# Mutating a minibinder against the major tail protein

Target, major tail protein: MSKSTVVIADRLLCDDRDIGDYVKLTLPELKWKTDTMTGAGIGGDIDVPLYGLAEAMSCQIDLRSVSAENAALVMTPGAHKIEARFNRNAMKSDGSVIKAGTKVFMTGFSAGLSAGSVQRGSAMEGNASLSVYRYRWVEDGQELFLVDQVNQKVKVKGRDYSDALQV

Starting binder: SNDEGLTPEEKRQRRIRFLRILLRFLLKLRARFERFIKIFKEKGADQESLDEPQRVRRIVTNRIRRVRAKIAELMQ

The structures and effects described here were computed with a structural model and, though plausible, have not been verified by measurement.

## 1. Glu52Asp

With Glu52Asp in the binder's second helix, predicted binding remained about the same. Glu52 had rested against the target's Ala79 and hydrogen-bonded to its Tyr133, whereas aspartate, one carbon shorter, kept no steady contact. Those interactions therefore seemed dispensable in this setting. The starting binder remained the working design.

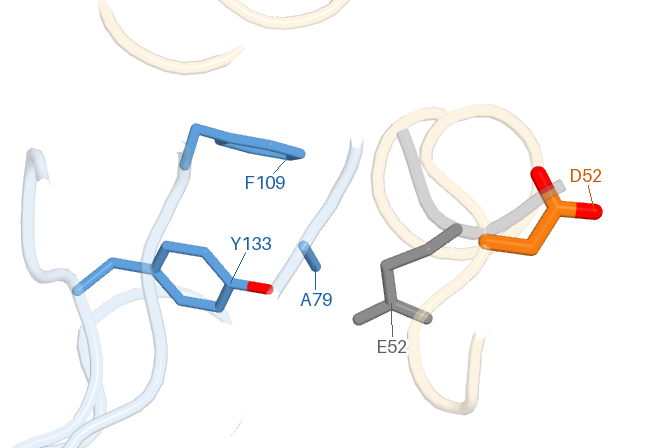
Glu52Asp beside target Ala79, Phe109 and Tyr133, with the old side chain in gray, the new one in orange and target residues in blue. These views use one predicted model apiece and draw its polar contacts as dashes; the description keeps to bonds found in a majority of the models.

## 2. Arg32Lys

The Arg32Lys candidate was predicted to bind about as well as the working design. Arg32, in the first helix, had only grazed the target's Ala56 and Ser131, and lysine kept the positive charge without any lasting contact. Elsewhere, binder Leu29 gained packing on target Val150, while binder Phe40 and Pro53 lost theirs on target Phe109. The mutation was not kept.

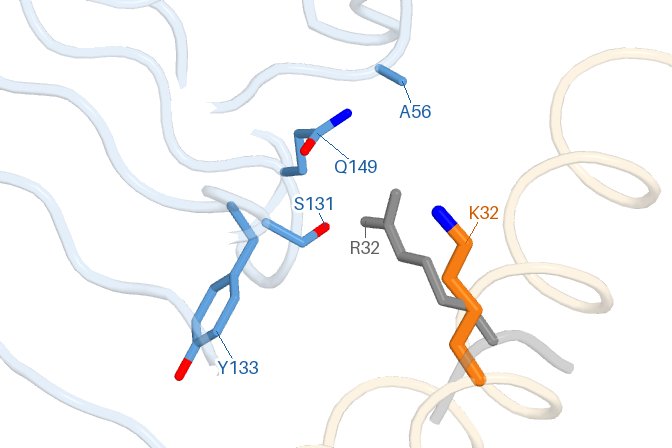
Arg32Lys with target Ala56, Ser131, Tyr133 and Gln149.

## 3. Val67Trp

After Val67Trp, the predicted affinity was lower. Valine, late in the second helix, had packed against Val167 at the end of the target chain. The tryptophan candidate could not be docked with confidence, so its contacts were unknown, but the double ring may have been too bulky for this spot. Val67 stayed.

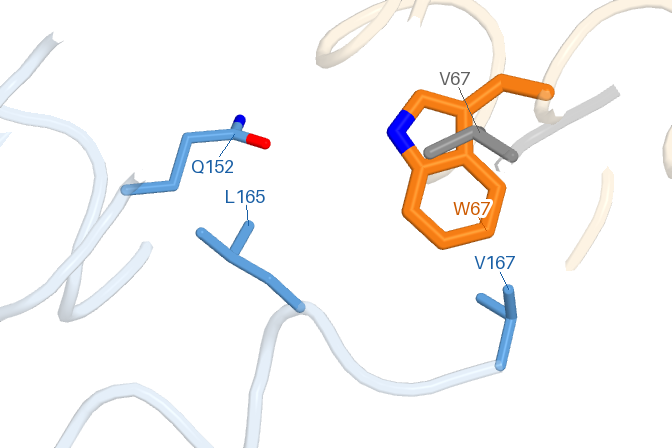
Val67Trp with target Gln152, Leu165 and Val167.

## 4. Lys70Tyr

In the model, Lys70Tyr appeared unfavorable to binding. Lys70, one turn further along the helix, had also leaned on the target's Val167. No reliable arrangement emerged with tyrosine. A rigid ring may have fitted less easily than lysine's flexible chain, or the positive charge may have mattered. The working design kept its lysine.

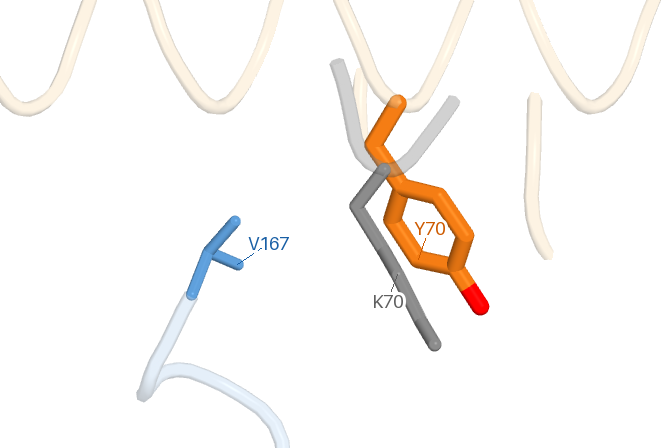
Lys70Tyr with target Val167.

## 5. Glu9Asp/Val56Asn

The Glu9Asp/Val56Asn candidate was predicted to come out ahead of the working design. Position 9, in the first helix, had no steady target contact before or after. In the second helix, Asn56 preserved valine's packing on target Val150 and added a hydrogen bond to target Tyr133. Binder Leu29, Phe33 and Val60 also came to pack on Val150.

A small amide suits a place where a tyrosine hydroxyl borders a nonpolar side chain, which made Asn56 the likelier contributor, although the mutations were not tested separately. Both entered the working design.

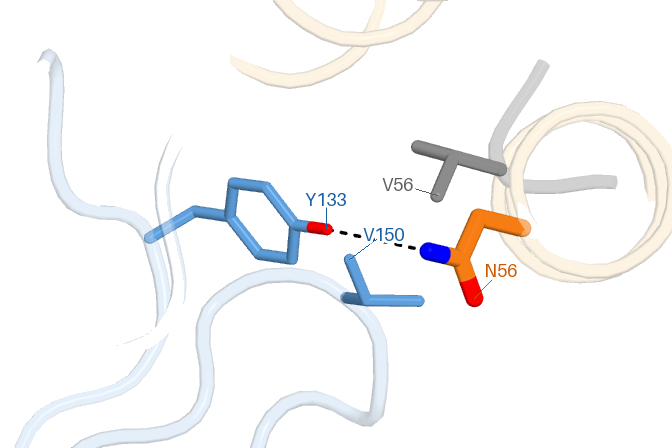
Val56Asn with target Tyr133 and Val150.

## 6. Phe25Ile

The Phe25Ile candidate was predicted to bind far less tightly than the working design. Phe25, midway along the first helix, had packed against the target's Gln149, and with isoleucine the model found no dependable binding position. Isoleucine is also hydrophobic, so the site probably needed the reach or flat face of an aromatic ring. The mutation was dropped.

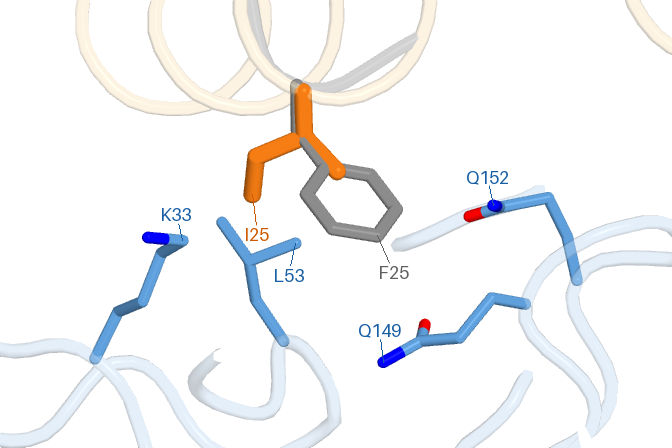
Phe25Ile, laid onto the earlier design's pose, with target Lys33, Leu53, Gln149 and Gln152.

## 7. Phe18Tyr

With Phe18Tyr, predicted binding deteriorated. Phe18, in the first helix, had nestled among the target's Leu50, Leu53, Ala164 and Leu165. Tyrosine adds only a hydroxyl, but burying that group among nonpolar side chains is usually costly. This remained an inference, since the candidate's placement was uncertain. Phe18 was retained.

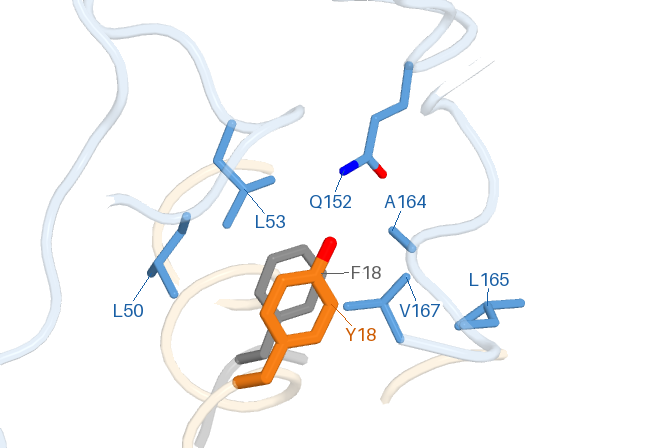
Phe18Tyr with target Leu50, Leu53, Gln152, Ala164, Leu165 and Val167.

## 8. Arg63Leu

For Arg63Leu, the computed interaction with the target was far worse than the working design's. From the second helix, Arg63 had packed on target Asn151 and Gln152 and hydrogen-bonded to Gln166 and the backbone of Asn151. Leucine's shorter, nonpolar side chain can donate no hydrogen bonds, which plausibly explained why no convincing complex was found. The arginine stayed.

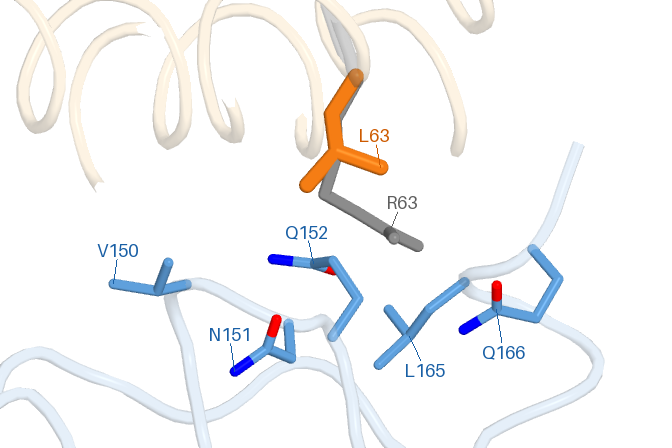
Arg63Leu, laid onto the earlier design's pose, with target Val150, Asn151, Gln152, Leu165 and Gln166.

## 9. Arg15Tyr/Asn56Val

After Arg15Tyr/Asn56Val, the expected affinity was lower. Arg15, in the first helix, had hydrogen-bonded to the backbone of target Ala164 and Gln166, whereas tyrosine merely brushed Val167. Restoring Val56 kept the packing on target Val150 but removed the hydrogen bond to Tyr133.

Binder Arg63 gained a bond to the backbone of target Leu165, while binder Phe18 and Leu29 lost some packing. Both mutations had removed polar contacts, so neither could be blamed alone, and neither was kept.

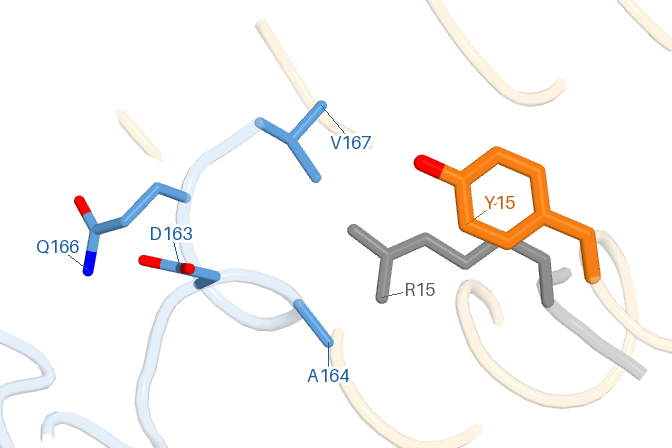
Arg15Tyr with target Asp163, Ala164, Gln166 and Val167.

## 10. Phe25Trp

Placed in the working design, Phe25Trp appeared to favor binding in the model. Tryptophan kept phenylalanine's contact with target Gln149, also packed on Leu53, and hydrogen-bonded to the backbone of Ala54. Its broader ring carries an NH donor that phenylalanine lacks. Together with the isoleucine result, this suggested a site suited to a large aromatic.

Binder Ile21 gained packing on target Lys33, and binder Arg32 formed hydrogen bonds to target Gln149 and the Val132 backbone, though binder Phe18, Leu29 and Val60 lost some packing. Trp25 was carried forward.

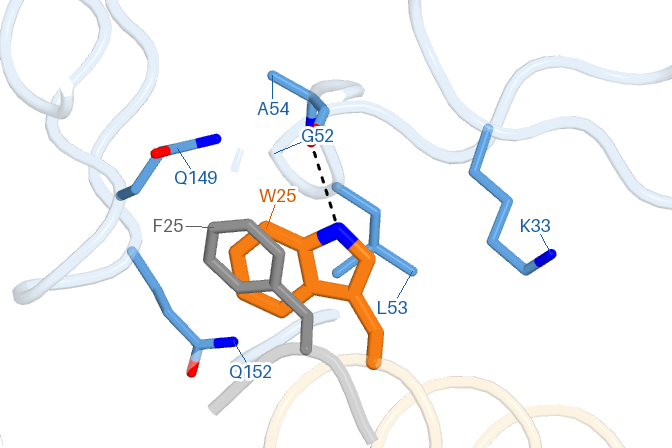
Phe25Trp with target Lys33, Gly52, Leu53, Ala54, Gln149 and Gln152.

## 11. Leu29Pro/Glu52Ser

The Leu29Pro/Glu52Ser candidate was predicted to fall far behind the working design. Binder Leu29 had packed on target Gln149, while Glu52 had touched target Ala79 and Phe109 and hydrogen-bonded to Tyr133. The candidate had no trustworthy docked structure. Proline tends to break a helix, and shortening residue 52 had been tolerated earlier, so Pro29 was the stronger suspect, though unproven. Both mutations were discarded.

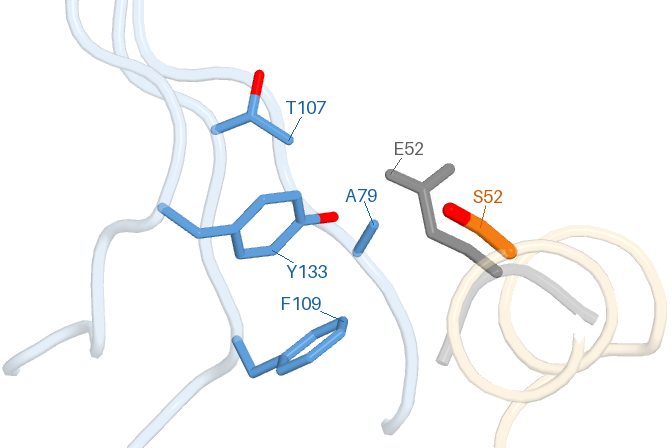
Glu52Ser, laid onto the earlier design's pose, with target Ala79, Thr107, Phe109 and Tyr133.

## 12. Phe33Leu/Pro53Lys

The modelled complex with Phe33Leu/Pro53Lys was much weaker than with the working design. Binder Phe33, in the first helix, had packed on target Phe109, Tyr133 and Val150, and binder Pro53 had met Phe109 from the second helix. The model could not place the candidate reliably. Losing an aromatic ring or bringing a long, charged chain to this hydrophobic patch could each have done harm. Neither mutation was adopted.

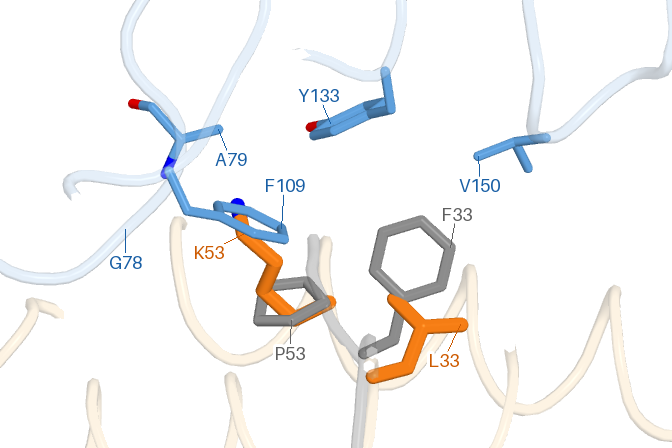
Phe33Leu/Pro53Lys, laid onto the earlier design's pose, with target Gly78, Ala79, Phe109, Tyr133 and Val150.

## 13. Pro53Ala

With Pro53Ala, predicted binding improved. Alanine packed on target Phe109 just as proline had, so the local contact did not explain the gain. It restores the backbone NH that proline lacks, and may have let the second helix settle better while remaining small and nonpolar.

Elsewhere, binder Arg32 packed on target Ala56, Ile39 packed on target Ala111, and Lys43 hydrogen-bonded to the Ala111 backbone. Binder Phe18 and Leu22 lost contact with target Ala164 and Leu165, respectively, and Arg32 lost its bond to target Val132. Ala53 joined the working design.

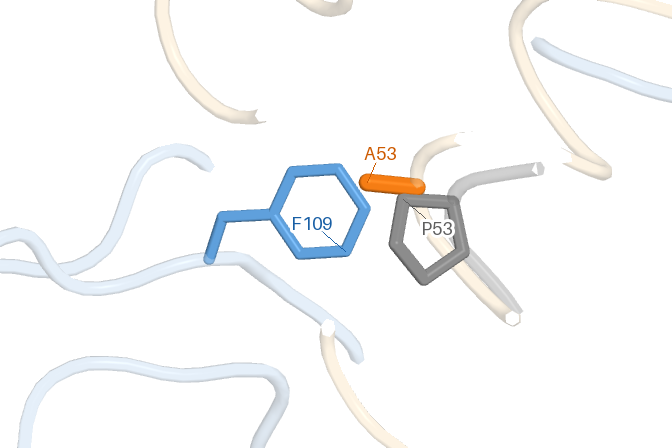
Pro53Ala with target Phe109.

## 14. Phe40Leu/Ala45Gln

For Phe40Leu/Ala45Gln, the computed interaction was far poorer than the working design's. Phe40, late in the first helix, had covered target Gly78 and Phe109, and Ala45, in the binder's loop, had lightly touched target Pro77 and Gly78. Neither replacement held a steady contact.

Binder Trp25 also lost its hold on target Leu53 and Ala54, while binder Arg17 and Phe18 gained packing, suggesting a shift along the first helix. The lost ring was a plausible cause, but glutamine's part could not be separated. The working design was unchanged.

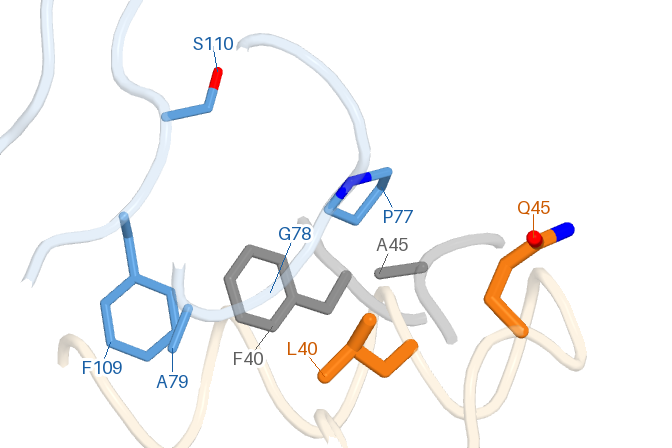
Phe40Leu/Ala45Gln with target Pro77, Gly78, Ala79, Phe109 and Ser110.

## 15. Phe36His

After Phe36His, the predicted affinity was much lower. From the first helix, Phe36 had spanned target Phe109, Ser110, Ala111 and Ser131, whereas histidine reached only Phe109. Binder Arg32, Ile39 and Lys43 lost packing too, despite gains by Phe18, Leu22 and Leu26. The smaller, more polar ring apparently covered this surface poorly. Phe36 stayed.

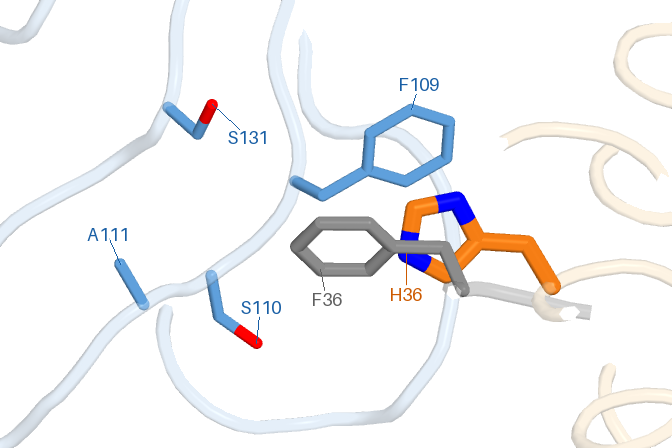
Phe36His with target Phe109, Ser110, Ala111 and Ser131.

## 16. Phe33Ile/Ala45His

In the model, Phe33Ile/Ala45His appeared strongly unfavorable to binding. It removed the binder ring that had packed on target Phe109, Tyr133 and Val150, and enlarged the loop residue skimming target Pro77 and Gly78. No credible bound structure resulted. Both candidates lacking Phe33 had fared very poorly, but so had both that enlarged Ala45, and each carried a second mutation, leaving the cause unresolved. Neither mutation was kept.

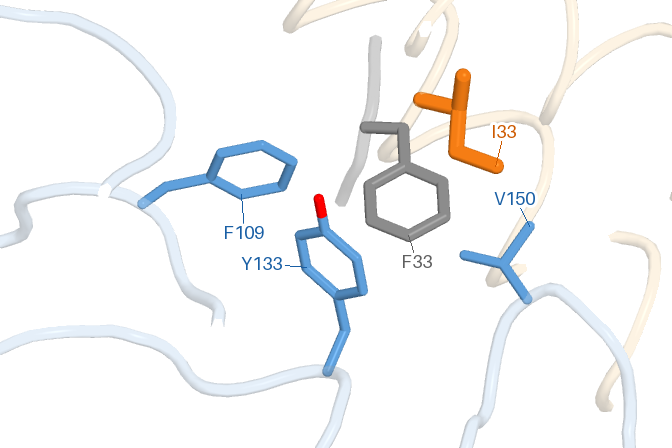
Phe33Ile with target Phe109, Tyr133 and Val150.

## The final design

The best design was candidate 13, carrying Glu9Asp/Phe25Trp/Pro53Ala/Val56Asn. It was predicted to bind far better than the starting binder, and its interface was modelled with confidence.

Final binder: SNDEGLTPDEKRQRRIRFLRILLRWLLKLRARFERFIKIFKEKGADQESLDEAQRNRRIVTNRIRRVRAKIAELMQ

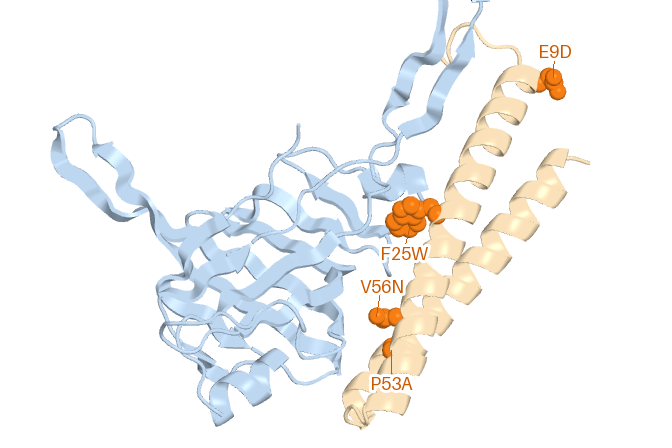
The whole final complex, with the target in pale blue, the binder in pale orange and side chains that differ from the start as orange spheres.

## What the target wants from a binder

The predictions favored aromatic residues along the binder's first helix. Tryptophan suited position 25, packing on target Leu53 and Gln149 while bonding to the Ala54 backbone. Phenylalanine was preferred at 18 and 36 and, less certainly because those tests were paired, at 33 and 40. Together, Phe33, Phe36 and Phe40 surrounded the target's Phe109, with a small, helix-friendly alanine at 53 meeting it from the second helix.

Polar side chains were favored where the target offered hydrogen-bond partners. The clearest case was binder Arg63 against the backbone around target Asn151. Paired mutations also pointed to binder Asn56 beside target Tyr133 and binder Arg15 beside the Gln166 backbone. Conservative swaps at binder positions 32 and 52 made little difference in the starting design.

The predictions argued against bulky rings at binder positions 67 and 70, more polar rings at 18 and 36, isoleucine at 25 and leucine at 63. More tentatively, they favored keeping proline out of the helix interiors and leaving loop position 45 small.